# Designing an antibody against SepF

Target sequence: MSFSHSDGWHDVIVMTPQRFEEGLEAVLAVRDQRTVLLNLSRMDPDQAQRTADFVSGGVHALDGHQQRVGENVLLFAPASIRLDWLSRADQSPDPDTGHP

Starting antibody variable domains: VH: QVQLQQSGAEVKKPGSSVKVSCKASGGTLAESIISWVRQAPGQGLEWMGGILAVLDITNYAQKFQGRVTITADESTSTAYMELSSLRSEDTAVYYCAQLDFSIQALAYWGKGTLVTVSS VL: SYVLTQPPSASGTPGQRVAISCSGSNSKKRIKGVHWYQQLPGAAPKLLIYSNSNRPSGVPDRFSGSNSGTSASLAISRLQSEDEADYYCAALAAVFLAMVFGGGTKVTVL

Folding the sequences together gives this model.
């Protein structure tokens, strides 16, 4: 068996940017239907926050999805991929508890 | 370096619309952010909105939401700002400016387009 | 919301030092990555200082910027008549694509 979702493979890119301008590459990857795991641990805190805000804003404008998956790690997915099933892998037991 | 050429001054009646152009040369529009900033006579700089041209993604200041439309035509390297339902208080100089990603600042500015709204 | 506050005016005589402050809103504790623009009469704004203290090529060294964490400052040493202009602080906002400007400071050379 393949581990595919019957329609093919989902392409995931891991990015570890050091500069703000690399955030545009993350937004372009989501536009190109790739899921991006964005690791901000290599940036100073102020630049990491600015990069996260920019990528989040760009992905939101593309109707994409995002989820925080670690201290300095964000997951961004295209609109065609539902993060609900990705976030269910870490299992939130109650939708009403929607806590960080 | 990037040079931004804006369309000429306009005189408009209240209730009409204006569309200002901003042509970029010396760089590509595709991977740029173009902002529109206006300045009423004797007043400060006011950010109106911006476009990430390669993705055709826009965002607008809440004050202008619903009245402003920013677009880009990559084939002509030209961005546009259209402001509708004009009022006399929209009389201002309208600037386009391009963000330099490495410094996170609007580094390149057009010369401005005066829009006068009067009866 | 994110607001940058500047004094509305400042003045000095030729040769003096003039400093202009820029502070964030009370709801924001620190300001980072502050830029300064010079706007000569009738002209478009020109980037004068970026990222708190860096001068672009062609900007004289009598213009300097600093940031104490909650306040940024532009200083003009050896003030000259051609420095008579409006000066704006600015920063990239958290809101997507947005730039925030201070209200501007008119510098008069007496």
């Amino acid at each position: 068996m393949s581990f595919s979702h019957s329609d093919g493979w989902h392409d995931v890119i891991v990015m570890t940017p050091q500069r703000f301008e690399e955030g545009l590459e993350a937004v372009l990857a989501v536009r190109d239907q790739r899921t991006v795991l964005l690791n901000l641990s290599r940036m100073d805190p102020d630049q990491a926050q600015r990069t996260a805000d920019f990528v989040s804003g760009g992905v939101h404008a593309l109707d994409g999805h995002q989820q925080r998956v670690g201290e300095n790690v964000l997951l961004f997915a295209p609109a065609s991929i539902r993060l609900d099933w990705l976030s269910r892998a870490d299992q939130s037991p109650d939708p009403d508890t929607g806590h960080p | 370096q990037v040079q931004l050429q804006q369309s000429g001054a306009e005189v408009k009646k209240p209730g009409s619309s204006v569309k200002v152009s901003c042509k970029a040369s010396g760089g590509t529009l595709a991977e740029s952010i173009i902002s529109w900033v206006r300045q009423a006579p004797g007043q400060g700089l006011e950010w109106m909105g911006g476009i990430l041209a390669v993705l055709d993604i826009t965002n607008y200041a809440q004050k202008f939401q619903g009245r402003v439309t920013i677009t880009a035509d990559e084939s002509t390297s030209t961005a546009y700002m259209e402001l509708s339902s004009l009022r006399s208080e929209d009389t201002a100089v309208y600037y386009c400016a391009q963000l330099d990603f490495s410094i996170q600042a609007l580094a390149y500015w057009g010369k401005g387009t005066l829009v006068t709204v009067s009866s | 919301s994110y607001v940058l506050t500047q004094p509305p005016s400042a003045s000095g005589t030729p040769g003096q030092r003039v400093a202009i402050s820029c502070s964030g809103s009370n709801s924001k504790k620190r300001i980072k990555g502050v830029h300064w623009y010079q706007q000569l009469p009738g002209a478009a704004p020109k980037l004068l200082i970026y990222s708190n203290s860096n001068r672009p090529s062609g900007v004289p060294d009598r213009f300097s910027g600093s940031n104490s964490g909650t306040s940024a400052s532009l200083a003009i040493s050896r003030l000259q008549s051609e420095d008579e202009a409006d000066y704006y602080c600015a920063a990239l906002a958290a809101v997507f694509l947005a730039m925030v400007f201070g209200g501007g400071t008119k510098v008069t050379v007496l």

The target is SepF, a bacterial cell division protein, and the site lies on its helices. It includes a largely nonpolar surface formed by Phe20, Leu24, Val27, Leu28, Phe54, Gly57, Gly58, Ala61 and Leu62, along with polar residues such as Glu21, Arg31, Asp46, Gln47 and Arg50.

All structures and changes in binding described here come from computation, not from measurement. Residues are numbered sequentially along each chain, without a standard antibody scheme. Each mutant is compared with the reference, meaning the best design so far, which at first is the starting antibody.

## Light-chain Gly33 to Asp

Problem: If the antibody carries light-chain Gly33 to Asp, is its binding to SepF predicted to get stronger?

Solution: No, it is predicted to weaken, and the reference keeps Gly. This glycine in CDR-L1 only grazes SepF Arg50, whereas Asp forms a salt bridge with Arg50 and a hydrogen bond to SepF Gln47. These attractive contacts do not explain the loss. Possibly they fail to repay the cost of stripping water from a carboxylate, or the loop depends on glycine's flexibility.

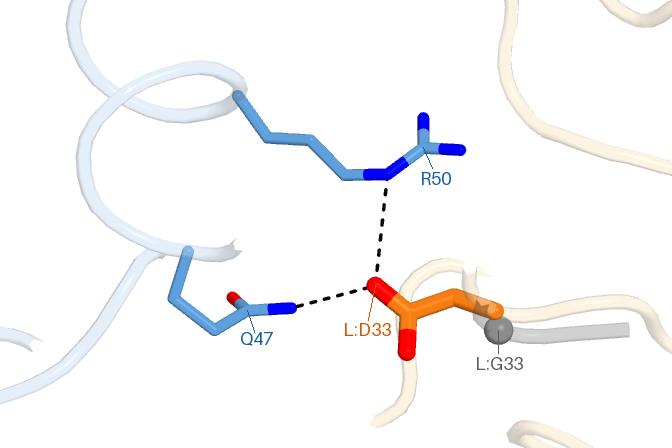
Light-chain Gly33 to Asp beside SepF Gln47 and Arg50, with the old side chain in gray, the new one in orange and target residues in blue. Throughout, dashed lines are the polar contacts of just the one model drawn; the text goes by what most predictions agree on, which may be fewer bonds.

## Heavy-chain Val54 to Asp

Problem: How is heavy-chain Val54 to Asp expected to change the interaction with SepF?

Solution: It is expected to weaken it greatly, so Val stays. In CDR-H2, Val54 rests against SepF Leu28, while the Asp mutant cannot be placed on the target with confidence. A likely reason is that a charged group gives up favorable interactions with water and receives little in return from a leucine.

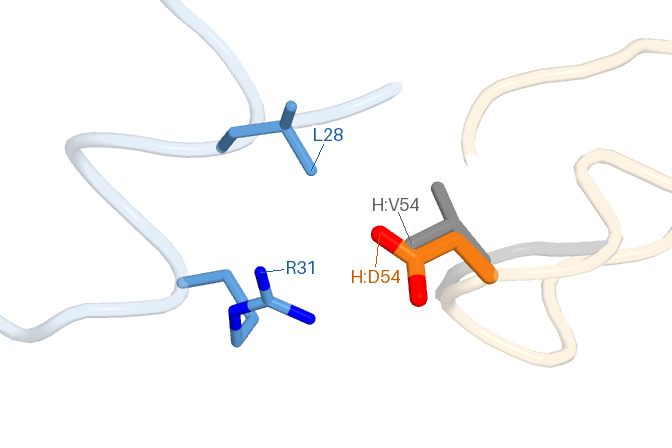
Heavy-chain Val54 to Asp, shown with SepF Leu28 and Arg31.

## Light-chain Ala93 to Gly

Problem: Does light-chain Ala93 to Gly count as an affinity-maturing change in the predictions?

Solution: No, predicted affinity stays about flat, and the reference is unchanged. Neither Ala nor Gly at this CDR-L3 position makes a lasting contact with SepF. The deleted methyl group appears to contribute little to the interface.

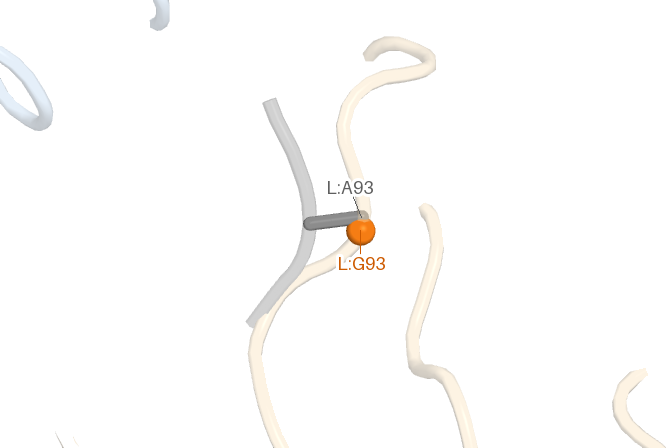
Light-chain Ala93 to Gly, with no SepF residue near enough to be drawn.

## Heavy-chain Leu99 to Phe

Problem: If heavy-chain Leu99 to Phe goes into the antibody, is the modelled complex more or less stable?

Solution: The modelled complex is more stable, and this mutant becomes the reference. Leu99 in CDR-H3 has no consistent contact with the target, but Phe reaches SepF Phe20. The larger ring probably covers nonpolar surface that leucine leaves open, joining heavy-chain Phe101 and Gln104 around the same target residue.

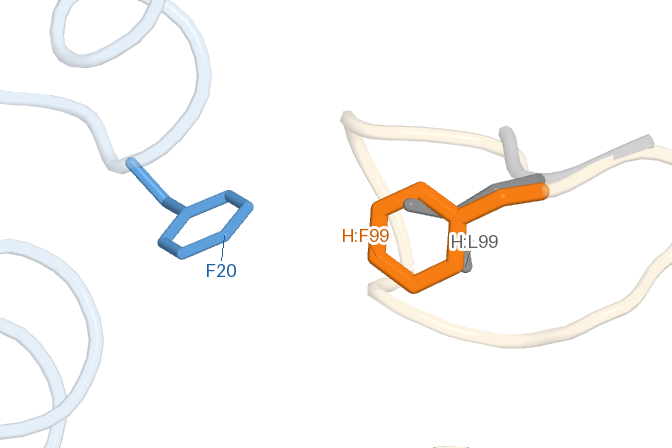
Heavy-chain Leu99 to Phe, shown with SepF Phe20.

## Heavy-chain Phe101 to Ile

Problem: Is heavy-chain Phe101 to Ile predicted to improve binding, or to be a liability?

Solution: It is a severe predicted liability, and Phe is retained. This CDR-H3 ring nestles among SepF Phe20, Glu21, Leu24 and Phe54. With Ile, no reliable arrangement of the complex emerges. Since Ile is also hydrophobic, the result suggests that size and shape matter: a short, branched side chain may be unable to span the surface that a flat ring covers.

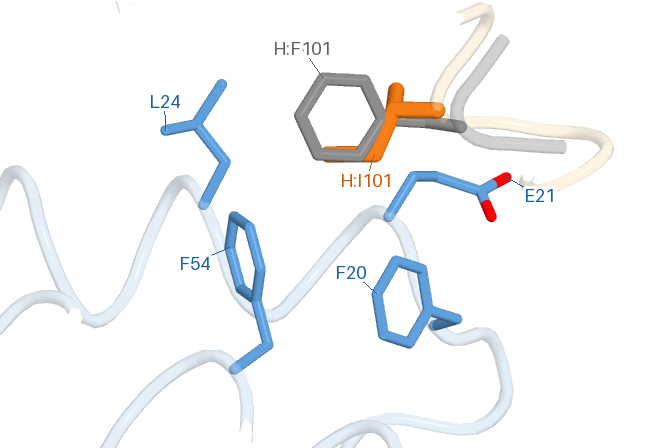
Heavy-chain Phe101 to Ile among SepF Phe20, Glu21, Leu24 and Phe54.

## Light-chain Gly33 to Phe

Problem: Determine whether predicted binding rises after light-chain Gly33 to Phe.

Solution: No, predicted binding falls, and Gly remains. Where glycine just brushes SepF Arg50, the ring lies against Asp46, Gln47 and Arg50 of the target. Heavy-chain Gln104 also gains contact with Arg50, but light-chain Lys32 loses its backbone hydrogen bond to that residue.

Both Asp and Phe thus add contacts here and fare worse. The common explanation may be that this loop sits best with glycine's small size or backbone freedom.

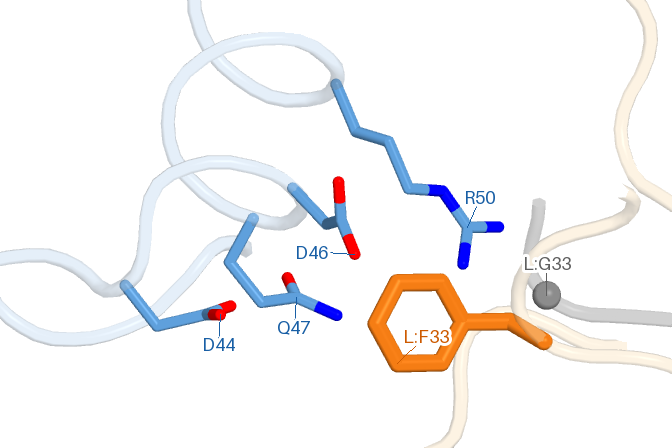
Light-chain Gly33 to Phe, shown with SepF Asp44, Asp46, Gln47 and Arg50.

## Heavy-chain Phe101 to Asn

Problem: With heavy-chain Phe101 to Asn, does computed binding to SepF get stronger?

Solution: No, computed binding is far weaker, so the reference keeps Phe. The mutation replaces the ring that touches SepF Phe20, Glu21, Leu24 and Phe54 with a small polar amide, and the antibody's position becomes uncertain. Taken with the Ile mutant, this points to a need for a large, probably aromatic side chain.

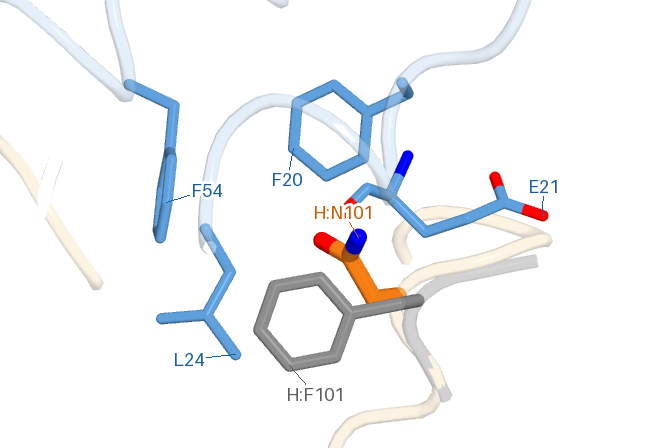
Heavy-chain Phe101 to Asn, overlaid on the reference pose with SepF Phe20, Glu21, Leu24 and Phe54.

## Heavy-chain Val54 to Ile

Problem: What is heavy-chain Val54 to Ile expected to do to the interaction with SepF?

Solution: It is expected to leave it much the same, and Val is kept. Ile contacts SepF Leu28 just as Val does, and its extra carbon finds no new partner. Set beside the Asp mutant, this suggests that nonpolar character matters more here than a small difference in size.

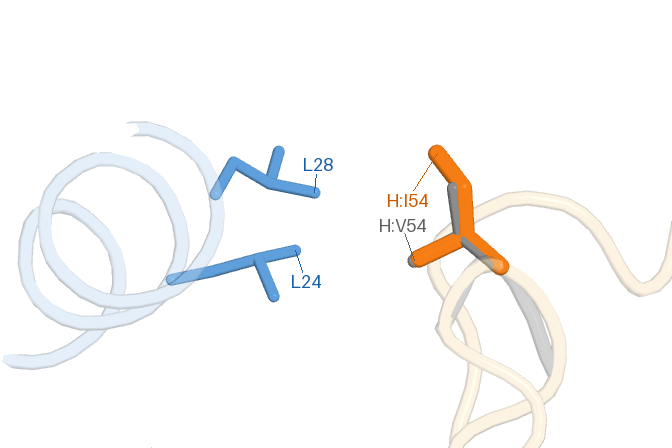
Heavy-chain Val54 to Ile, shown with SepF Leu24 and Leu28.

## Heavy-chain Leu55 to Glu

Problem: Would heavy-chain Leu55 to Glu be predicted to mature affinity?

Solution: No, it sharply erodes predicted affinity and is not adopted. Leu55 in CDR-H2 lies against SepF Val27, Leu28 and Arg31, and the Glu mutant yields no dependable binding geometry. Although Glu could in principle pair with the arginine, the position probably needs to cover the valine and leucine, a task poorly suited to a carboxylate.

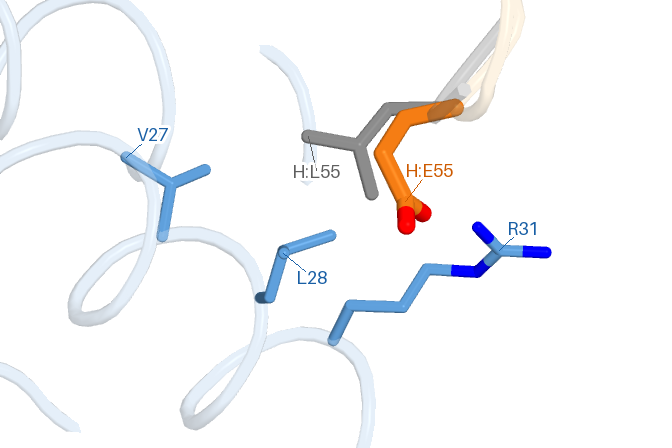
Heavy-chain Leu55 to Glu, overlaid on the reference pose with SepF Val27, Leu28 and Arg31.

## Light-chain Phe96 to Leu

Problem: Does light-chain Phe96 to Leu make the modelled complex more or less stable?

Solution: The modelled complex is about equally stable, so Phe stays. This CDR-L3 ring covers SepF Phe54, Gly57 and Gly58, where the glycines leave the helix surface accessible. Leu keeps the contacts with Phe54 and Gly57 but loses Gly58, while light-chain Leu92 gains a backbone hydrogen bond to SepF Arg50. These shifts may offset each other, and an aromatic ring seems unnecessary here.

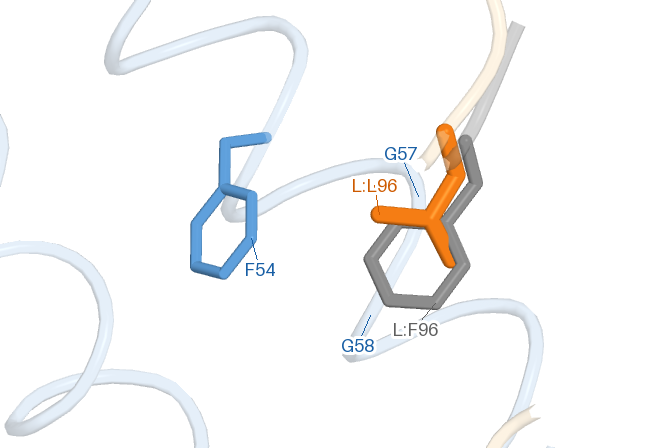
Light-chain Phe96 to Leu, shown with SepF Phe54, Gly57 and Gly58.

## Light-chain Phe96 to Glu

Problem: In the predictions, does light-chain Phe96 to Glu help binding or hinder it?

Solution: It hinders predicted binding badly, and the reference stands. The ring's fit against SepF Phe54, Gly57 and Gly58 gives way to a complex that cannot be modelled with confidence. This patch offers no positive charge to balance a carboxylate, which may be why it accepts Leu but not Glu.

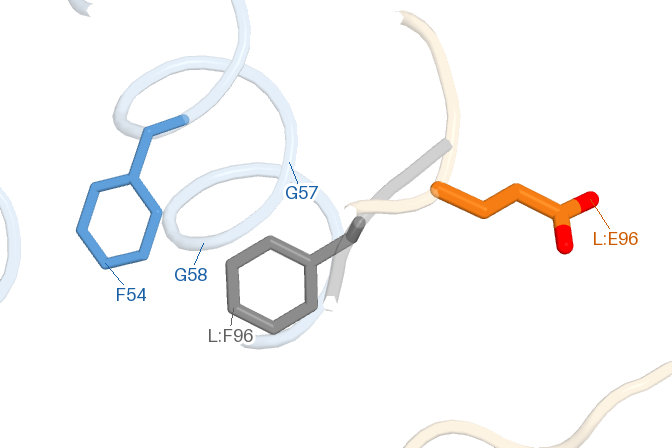
Light-chain Phe96 to Glu, overlaid on the reference pose with SepF Phe54, Gly57 and Gly58.

## Heavy-chain Glu31 to Arg

Problem: Determine whether computed binding rises after heavy-chain Glu31 to Arg.

Solution: Yes, computed binding rises, and Arg joins Phe99 in the new reference. Glu31 in CDR-H1 leans on SepF Leu24. Arg preserves that contact and adds a salt bridge to SepF Glu25. The gain plausibly comes from placing a complementary charge near the target's acid while retaining a hydrocarbon stem to lie against the leucine.

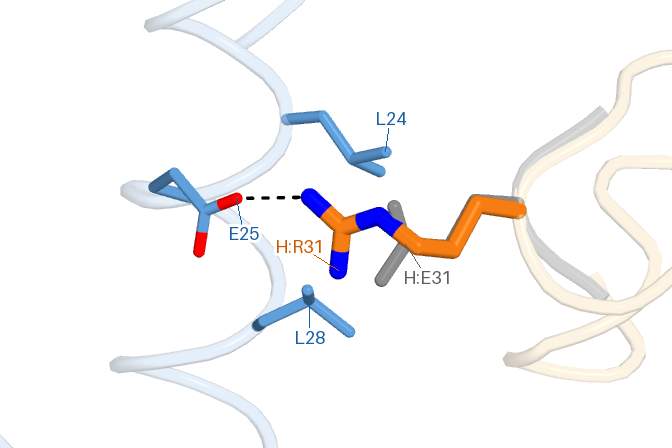
Heavy-chain Glu31 to Arg, shown with SepF Leu24, Glu25 and Leu28.

## Heavy-chain Leu52 to Ile

Problem: If the antibody carries heavy-chain Leu52 to Ile, is its binding predicted to get stronger?

Solution: Yes, it is predicted to get stronger, and the mutation is carried forward. This CDR-H2 position switches partners, from SepF Leu24 with Leu to SepF Phe54 with Ile. Nearby, heavy-chain Ile57 gains contact with SepF Gly58. Because Leu and Ile are isomers, the benefit probably reflects shape, with branching closer to the backbone letting the loop settle more snugly.

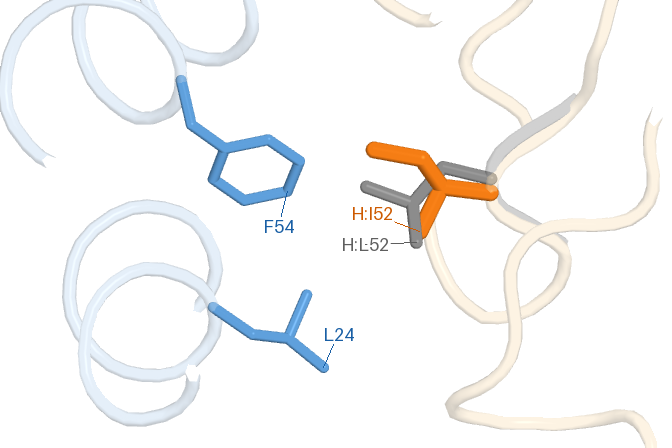
Heavy-chain Leu52 to Ile, shown with SepF Leu24 and Phe54.

## Heavy-chain Val54 to Ile alongside Arg31 and Ile52

Problem: With heavy-chain Arg31 and Ile52 now in place, how is heavy-chain Val54 to Ile expected to change the interaction?

Solution: Little change is expected, and Val again stays. In this reference, Val54 touches SepF Leu28 and also makes a backbone hydrogen bond to SepF Arg31. Ile preserves both, consistent with the two side chains being interchangeable here.

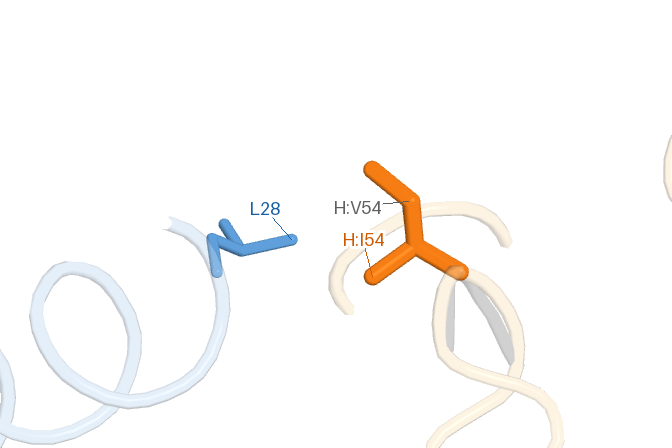
Heavy-chain Val54 to Ile, shown with SepF Leu28.

## Heavy-chain Arg31 to Tyr

Problem: Is heavy-chain Arg31 to Tyr an affinity-maturing change according to the predictions?

Solution: No, it erodes predicted affinity, so Arg is retained. Tyr keeps the contact with SepF Leu24 and adds one with Leu28, but gives up the salt bridge to SepF Glu25. Arg outperforms both Glu and Tyr, which supports the inference that positive charge is worth more here than extra nonpolar contact.

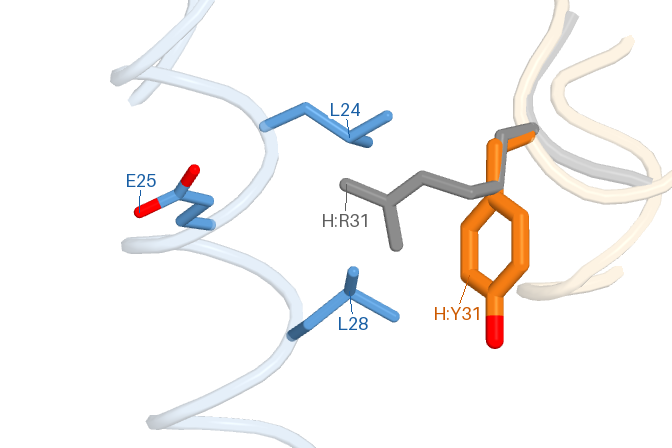
Heavy-chain Arg31 to Tyr, shown with SepF Leu24, Glu25 and Leu28.

## Light-chain Ile31 to Leu

Problem: If light-chain Ile31 to Leu goes into the antibody, is the modelled complex more or less stable?

Solution: Its modelled stability is about the same, and Ile stays. Neither residue at this CDR-L1 position holds a persistent contact with SepF, so the change in branching probably has no target surface to act on.

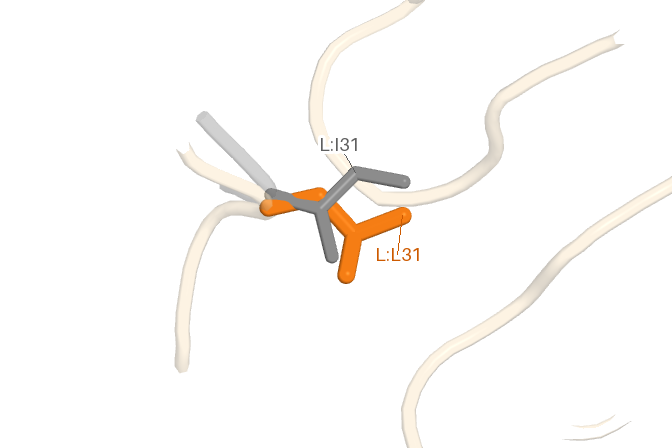
Light-chain Ile31 to Leu, with no SepF residue close enough to appear.

## The resulting design and what SepF asks of a binder

The best design overall has these sequences: VH: QVQLQQSGAEVKKPGSSVKVSCKASGGTLARSIISWVRQAPGQGLEWMGGIIAVLDITNYAQKFQGRVTITADESTSTAYMELSSLRSEDTAVYYCAQFDFSIQALAYWGKGTLVTVSS VL: SYVLTQPPSASGTPGQRVAISCSGSNSKKRIKGVHWYQQLPGAAPKLLIYSNSNRPSGVPDRFSGSNSGTSASLAISRLQSEDEADYYCAALAAVFLAMVFGGGTKVTVL

It carries three heavy-chain mutations: Leu99 to Phe, Glu31 to Arg and Leu52 to Ile. Its predicted binding is far better than that of the starting antibody, and its interface is modelled with confidence.

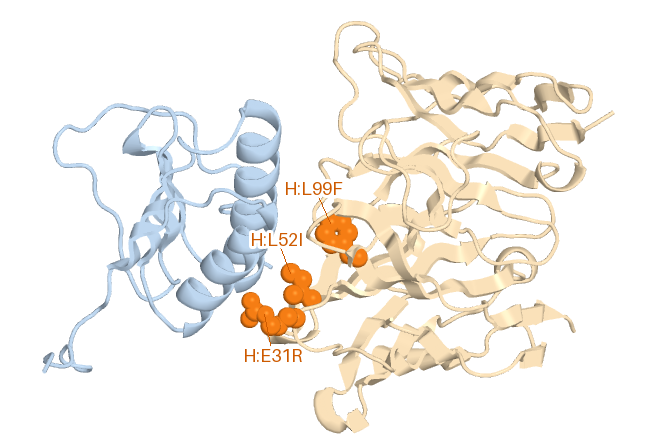
The whole final complex, with SepF in pale blue, the antibody in pale orange and side chains that differ from the start as orange spheres.

The predictions favor close nonpolar coverage of the SepF helices. In the heavy chain, that means Phe101 among the target's Phe20, Leu24 and Phe54, Phe99 against Phe20, Ile52 against Phe54, Val or Ile at position 54 against Leu28, and Leu55 over Val27 and Leu28. Light-chain position 96 accepts Phe or Leu over the target's Phe54 and Gly57. Heavy-chain Ile33 and Ile57 extend this coverage, though neither is tested by mutation.

At the polar margins, the predictions favor heavy-chain Arg31 opposite SepF Glu25. Heavy-chain Gln104 hydrogen bonds to SepF Gln47 and Arg50, and light-chain Lys32 pairs with SepF Asp46, both also untested.

They disfavor acidic residues at heavy-chain positions 54 and 55 or light-chain position 96, and smaller side chains in place of heavy-chain Phe101. They also favor leaving light-chain Gly33 alone, since both a new salt bridge and a new ring there come with weaker predicted binding.